# Designing a nanobody against a DUF493 protein

The target is a DUF493 domain-containing protein from Cytophagales.

Target sequence: MDQSTDSFKEKLDNTHSFPTLYVFKFIVKPDQVNEIEKLFPKHEVTQKSSSGGKYVSTTVKIMAASSQEIIDHYQEAAKIEGIISL

Starting nanobody, numbered sequentially along the chain: QVQLVESGGGLVQPGGSLRLSCAASGSTSSPDVMGWYRQAPGKQRELVAHITITGFPVYADSVKGRFTISRDNAKNTVYLQMNSLKPEDTAVYYCNEVRERAIGPGSPITEITISWGQGTQVTVSS

Folding the sequences together gives this model.
Amino acid sequence: MDQSTDSFKEKLDNTHSFPTLYVFKFIVKPDQVNEIEKLFPKHEVTQKSSSGGKYVSTTVKIMAASSQEIIDHYQEAAKIEGIISL
Amino acid sequence: QVQLVESGGGLVQPGGSLRLSCAASGSTSSPDVMGWYRQAPGKQRELVAHITITGFPVYADSVKGRFTISRDNAKNTVYLQMNSLKPEDTAVYYCNEVRERAIGPGSPITEITISWGQGTQVTVSS
């Protein structure tokens, strides 16, 4: 049903040896940073503001055990309205 | 200065298919994200789909299972394959790209640039 996710999973499996350090980046509005924190409750979420203050770039580093773990995090994050996954 | 040019729009009957393309020029590097948004008359622009440089796609719920986004990083081009089109899909479709550039080490500020194309009309009508 999600055909492009299967292609992404193959790319992750072909380019990484798990477990691996994986860096997530998400652009959200300032009032959505807490939603990122809730998705990654055991990891530090570092933040940088855009120059106009309209957006926050959030960075989370995890030790990912598998490509599916990475995909699961992206799919959970995609539920946040207006999120841009980098 | 990045320029985005959309193509592939048109008139199609319900249940039909269209393939949109959008090429970015004016930069030698690939953007972090490329995407498609749409705007129907009297409505706000809404996300249809976007895709990261590494190939992870995000779709609006209304298009999941019917639309497929892809990108060719060598050509800085994003595509939208639209199947099973409905009259509700009628809109101007806009391509965009997103870039993030660090300003300096340790800076609490980052540069986020969003660039938009001019749009291509998709009309689904019997």

All structures and effects described here are computed predictions and may not reflect real binding.

## Round 1

Does T110→V leave the binder's affinity intact? Yes, predicted affinity holds, and the parent sequence stays. In CDR3, valine rests against target K48 and makes backbone hydrogen bonds with S49 and S51, just as threonine does. The hydroxyl appears dispensable.

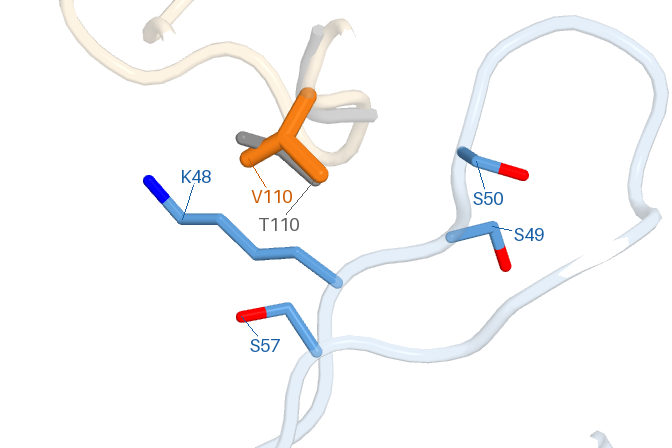
T110→V beside target K48, S49 and S50, with the old side chain gray, the new one orange and target residues blue. The close-ups each come from a single predicted structure, whose polar contacts are dashed; the text counts only contacts that most of the models share.

## Round 2

Is V33→T + T54→I + V98→D + T110→V worth making? Not for binding: no change is expected, so none is kept. Binder T33 trades valine's packing on target I84 and L86 for a hydrogen bond to the S85 backbone. Binder I54 loses a backbone bond to target K11 but meets F8. Gains and losses may cancel.

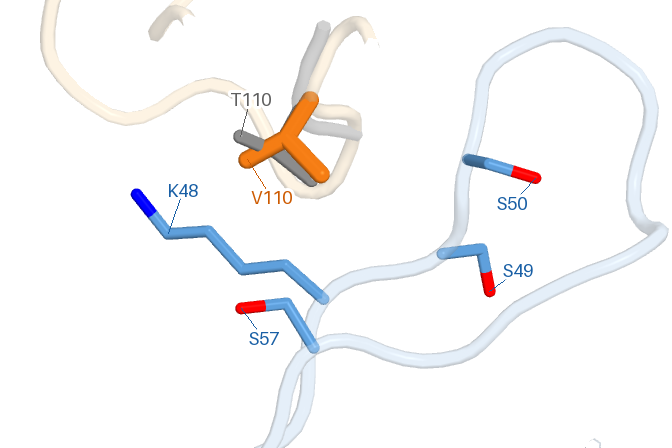
T110→V near target K48, S49 and S50.

## Round 3

What does T52→L + F56→Y + V98→G + I114→T do to affinity? It lowers it sharply in the prediction, leaving no reliable pose. The original residues all pack against the target, including binder F56 on target F8 and Y74, so the blame cannot be assigned.

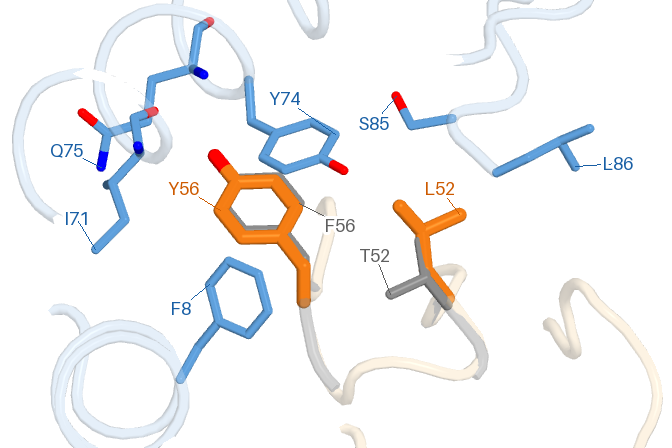
F56→Y and T52→L laid onto the parent's pose, near target F8, Y74, S85 and L86.

## Round 4

What happens to binding with T110→I? Predicted binding gets much weaker, and the binder cannot be placed confidently. Isoleucine is only one carbon larger than the tolerated valine, suggesting little room where the binder's backbone pairs with target S49 and S51.

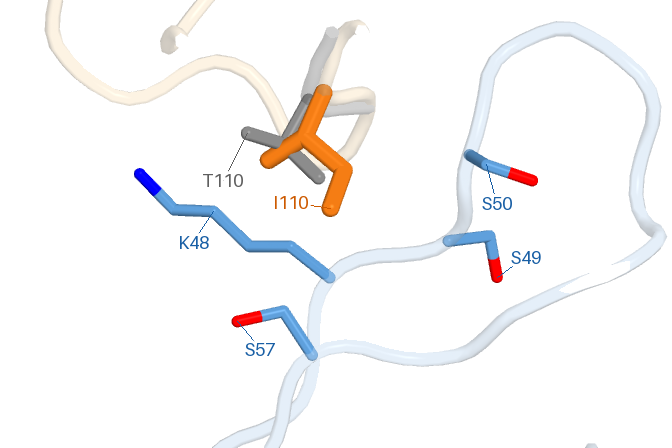
T110→I beside target K48, S49 and S50.

## Round 5

Does I112→T preserve affinity? No, predicted affinity drops steeply, with no dependable pose. Binder I112 lies against target I27 and S50, and a polar hydroxyl probably suits this partly hydrophobic patch poorly.

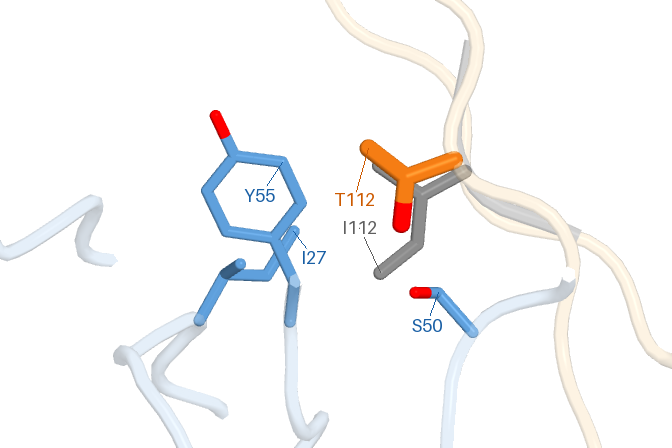
I112→T near target I27, S50 and Y55.

## Round 6

Is V58→T worthwhile? Not for binding, which is predicted to stay level, so valine remains. This CDR2 residue goes from packing on target A78 to grazing it, so that contact seems to contribute little.

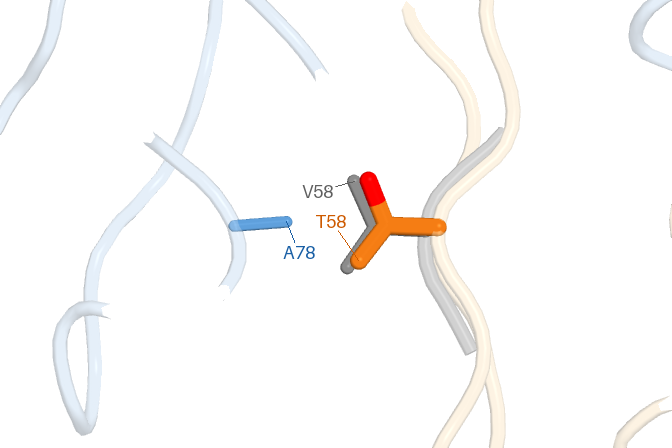
V58→T beside target A78.

## Round 7

How does I114→S affect affinity? It lowers predicted affinity greatly, and the pose becomes uncertain. Binder I114 sits against the ring of target Y55, which small, polar serine probably cannot cover.

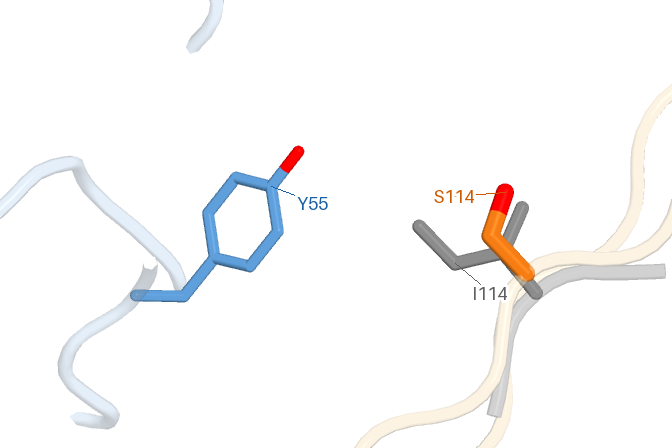
I114→S beside target Y55.

## Round 8

What happens with T52→E + G55→H + P108→D + I114→M? Modelled binding gets far weaker, and no convincing complex emerges. Charges arrive at binder T52, which packs on target S85 and L86, and binder P108, whose backbone pairs with target S49. Any of the replacements could be responsible.

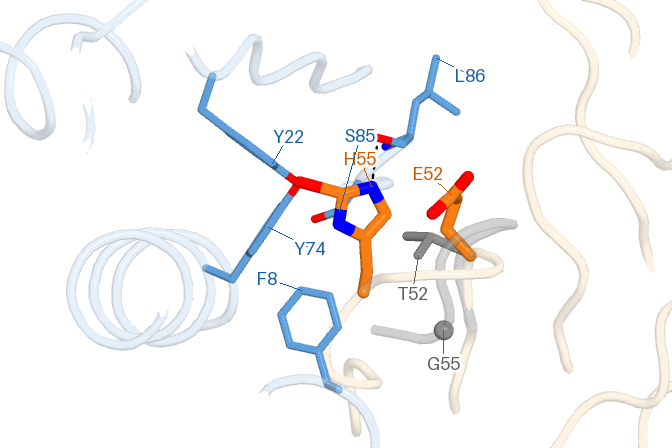
T52→E and G55→H near target F8, Y74, S85 and L86.

## Round 9

Does D32→N + T54→I + V98→I + T110→V leave affinity intact? Yes, predicted affinity is similar, and the parent sequence stands. Binder N32 sits closer to target L86, binder I54 again exchanges target K11 for F8, and binder I98, like valine, packs only on target I84.

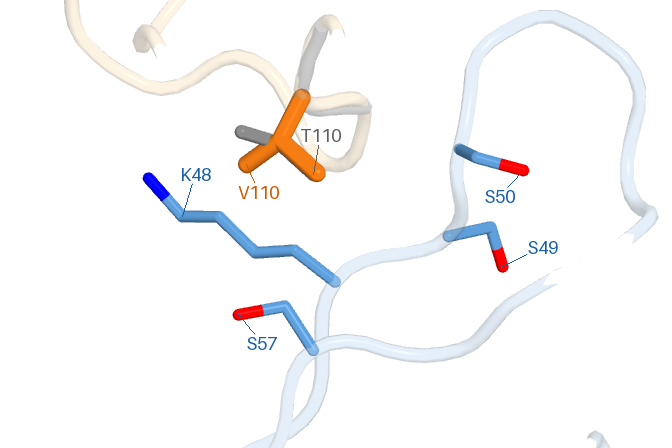
T110→V alongside target K48, S49 and S50.

## Round 10

Is I112→F worth making? Probably not: binding is predicted to fall heavily, with no trustworthy pose. Hydrophobicity alone seems insufficient, as the ring may be too bulky for isoleucine's place against target I27 and S50.

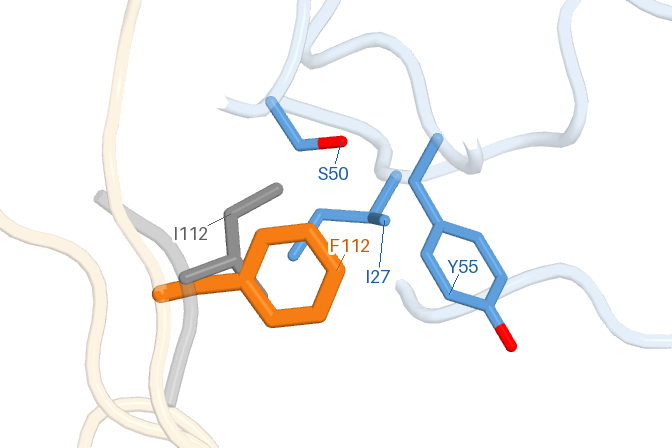
I112→F near target I27, S50 and Y55.

## Round 11

What does S107→V + T110→L + I112→R + I114→V do to affinity? It cuts predicted affinity severely and leaves the pose unresolved. Binder positions 110 and 112 both grow, and 112 gains a charge beside hydrophobic target I27. Crowding is plausible, though no cause is isolated.

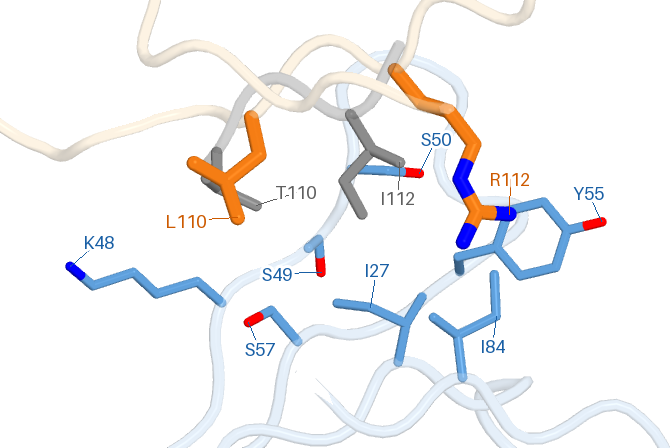
T110→L and I112→R near target I27, K48, S50 and Y55.

## Round 12

What happens to binding with G104→Q? Very little is predicted to change, and glycine stays. Both residues only brush target K48, so this part of CDR3 appears peripheral.

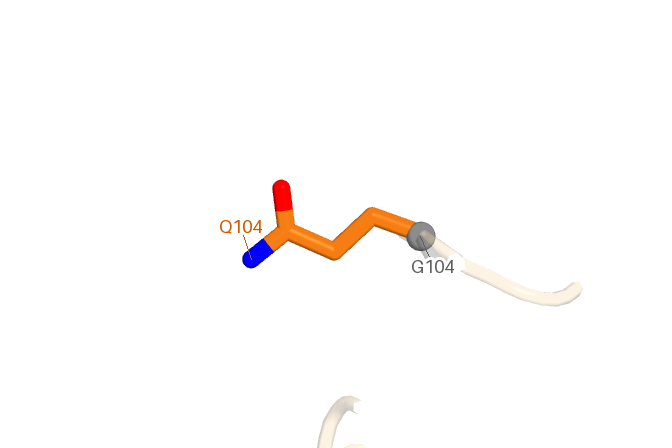
G104→Q, with no target residue close enough to draw.

## Round 13

Does affinity survive T54→N + F56→L + Y59→R + E100→R? No, predicted affinity drops. Binder N54 and L56 keep their predecessors' contacts, while R59 trades a hydrogen bond to target S4 for a salt bridge with D2. Binder R100 loses glutamate's salt bridge to target K25 and hydrogen bond to S57. Its positive charge beside K25 is the likeliest cause, though it is not tested alone.

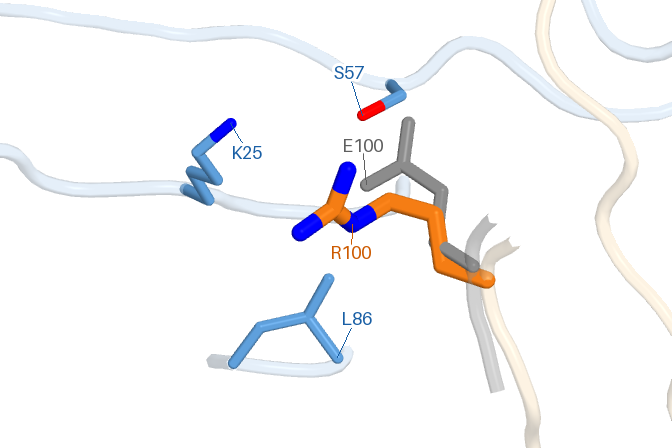
E100→R near target K25, S57 and L86.

## Round 14

Is V98→W worthwhile? Probably, yes: a gain in binding is predicted, and this becomes the parent sequence. In CDR3, valine reaches only target I84, whereas tryptophan also covers I27 and Y55. Its broad ring seems to fill hydrophobic space that smaller residues leave open.

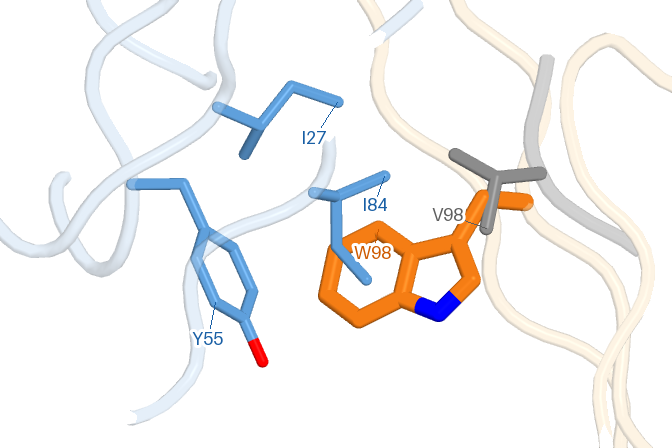
V98→W against target I27, Y55 and I84.

## Round 15

How does I51→L + G55→F + E100→G + S107→E affect affinity? It lowers it greatly in the prediction. Binder G100 cannot form the salt bridge to target K25, whose backbone now bonds with binder E107. The pose shifts, and the backbone bonds to target K11 and S49 disappear. Losing E100 may contribute, but its share is unknown.

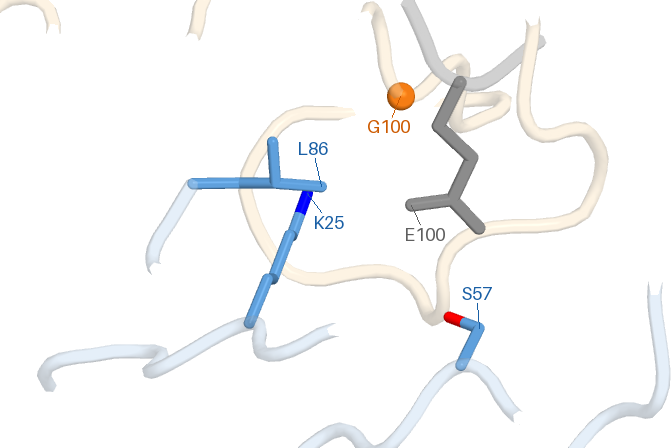
E100→G near target K25, S57 and L86.

## Round 16

What happens with T110→H? Predicted binding gets far weaker, without a credible pose. Like isoleucine, histidine is larger than threonine or valine, again suggesting a tight fit beside target K48 and S49.

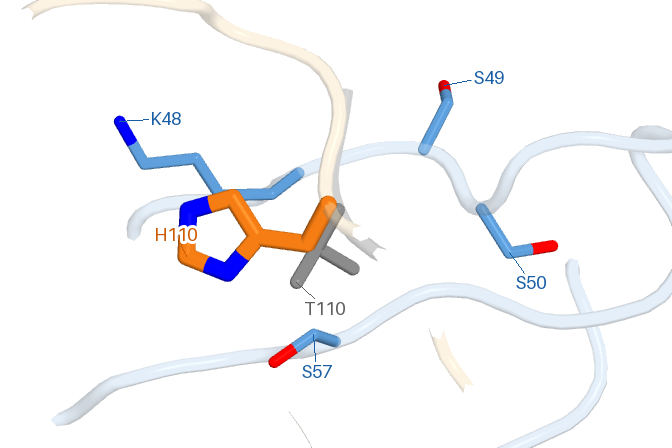
T110→H beside target K48, S49 and S50.

## Round 17

Does V33→T leave affinity intact? Predicted affinity actually increases, and the replacement joins W98 in the parent sequence. This CDR1 residue gives up target L86 but keeps I84 and hydrogen-bonds to the S85 backbone, probably the source of the gain. In round 2, the accompanying replacements or the absence of W98 may have hidden the benefit.

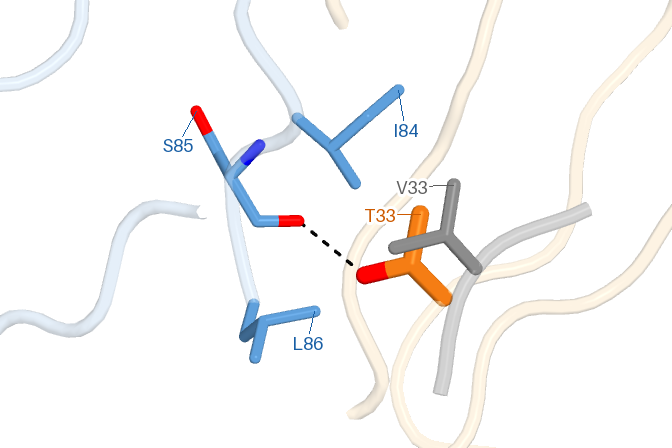
V33→T near target I84, S85 and L86.

## Round 18

Is T54→G + V58→Q + Y59→E + I112→V worth making? Probably, yes: stronger binding is predicted, and all are carried forward. Binder G54, Q58 and E59 keep the contacts with target K11, A78 and S4, although E59 nears the like-charged D2. Binder V112 retains target S50 and Y55 but leaves I27, and binder E100 now packs on target S57 instead of hydrogen-bonding to it. These contacts do not explain the gain.

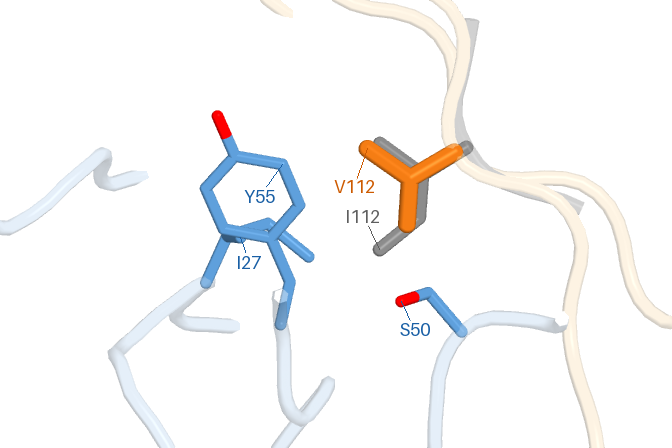
I112→V near target I27, S50 and Y55.

## Round 19

What does D32→N + P57→A + Q58→V + V112→I do to affinity? It lowers predicted affinity, so the parent sequence stays. Binder I112 regains target I27 but loses Y55. Binder N32, A57 and V58 only skim target L86, S4 and A78, respectively, and binder E100 recovers its bond to target S57 but leaves L86. Looser packing overall may be the cause.

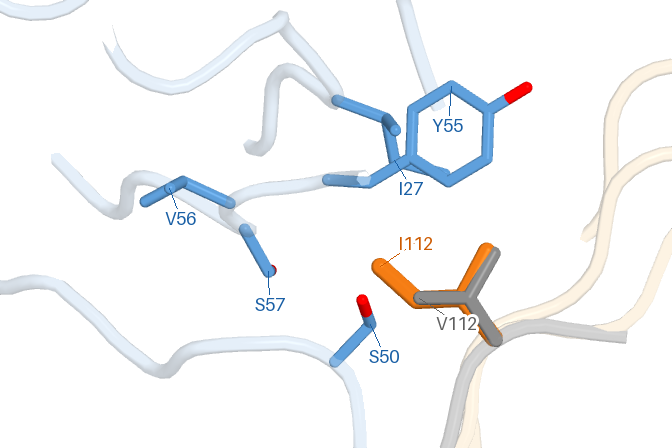
V112→I near target I27, S50 and Y55.

## What the target wants

The best design comes from round 18 and is predicted to bind far better than the start, with a confidently modelled interface.

Final sequence: QVQLVESGGGLVQPGGSLRLSCAASGSTSSPDTMGWYRQAPGKQRELVAHITIGGFPQEADSVKGRFTISRDNAKNTVYLQMNSLKPEDTAVYYCNEWRERAIGPGSPITEVTISWGQGTQVTVSS

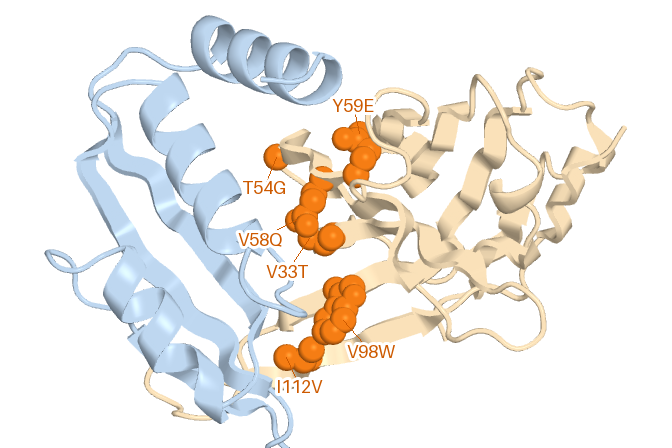
The final complex, with the target pale blue, the binder pale orange and side chains that differ from the start as orange spheres.

The predictions favor a CDR3 whose backbone pairs with target S49 and S51, with compact threonine or valine at binder position 110. They favor tryptophan at binder 98 to span target I27, Y55 and I84, isoleucine or valine at 112, and isoleucine at 114 against target Y55. Glutamate at binder 100 appears to suit target K25, and threonine at binder 33 offers a hydroxyl to the target's S85 backbone.

In CDR2, T52 and F56 keep their packing on target L86 and on F8 and Y74, respectively, though neither is tested alone. Binder positions 54, 58 and 104 seem more forgiving.

The predictions argue against larger residues at binder 110, polar or aromatic ones at 112, serine at 114 and, less certainly, removing or reversing the charge at 100.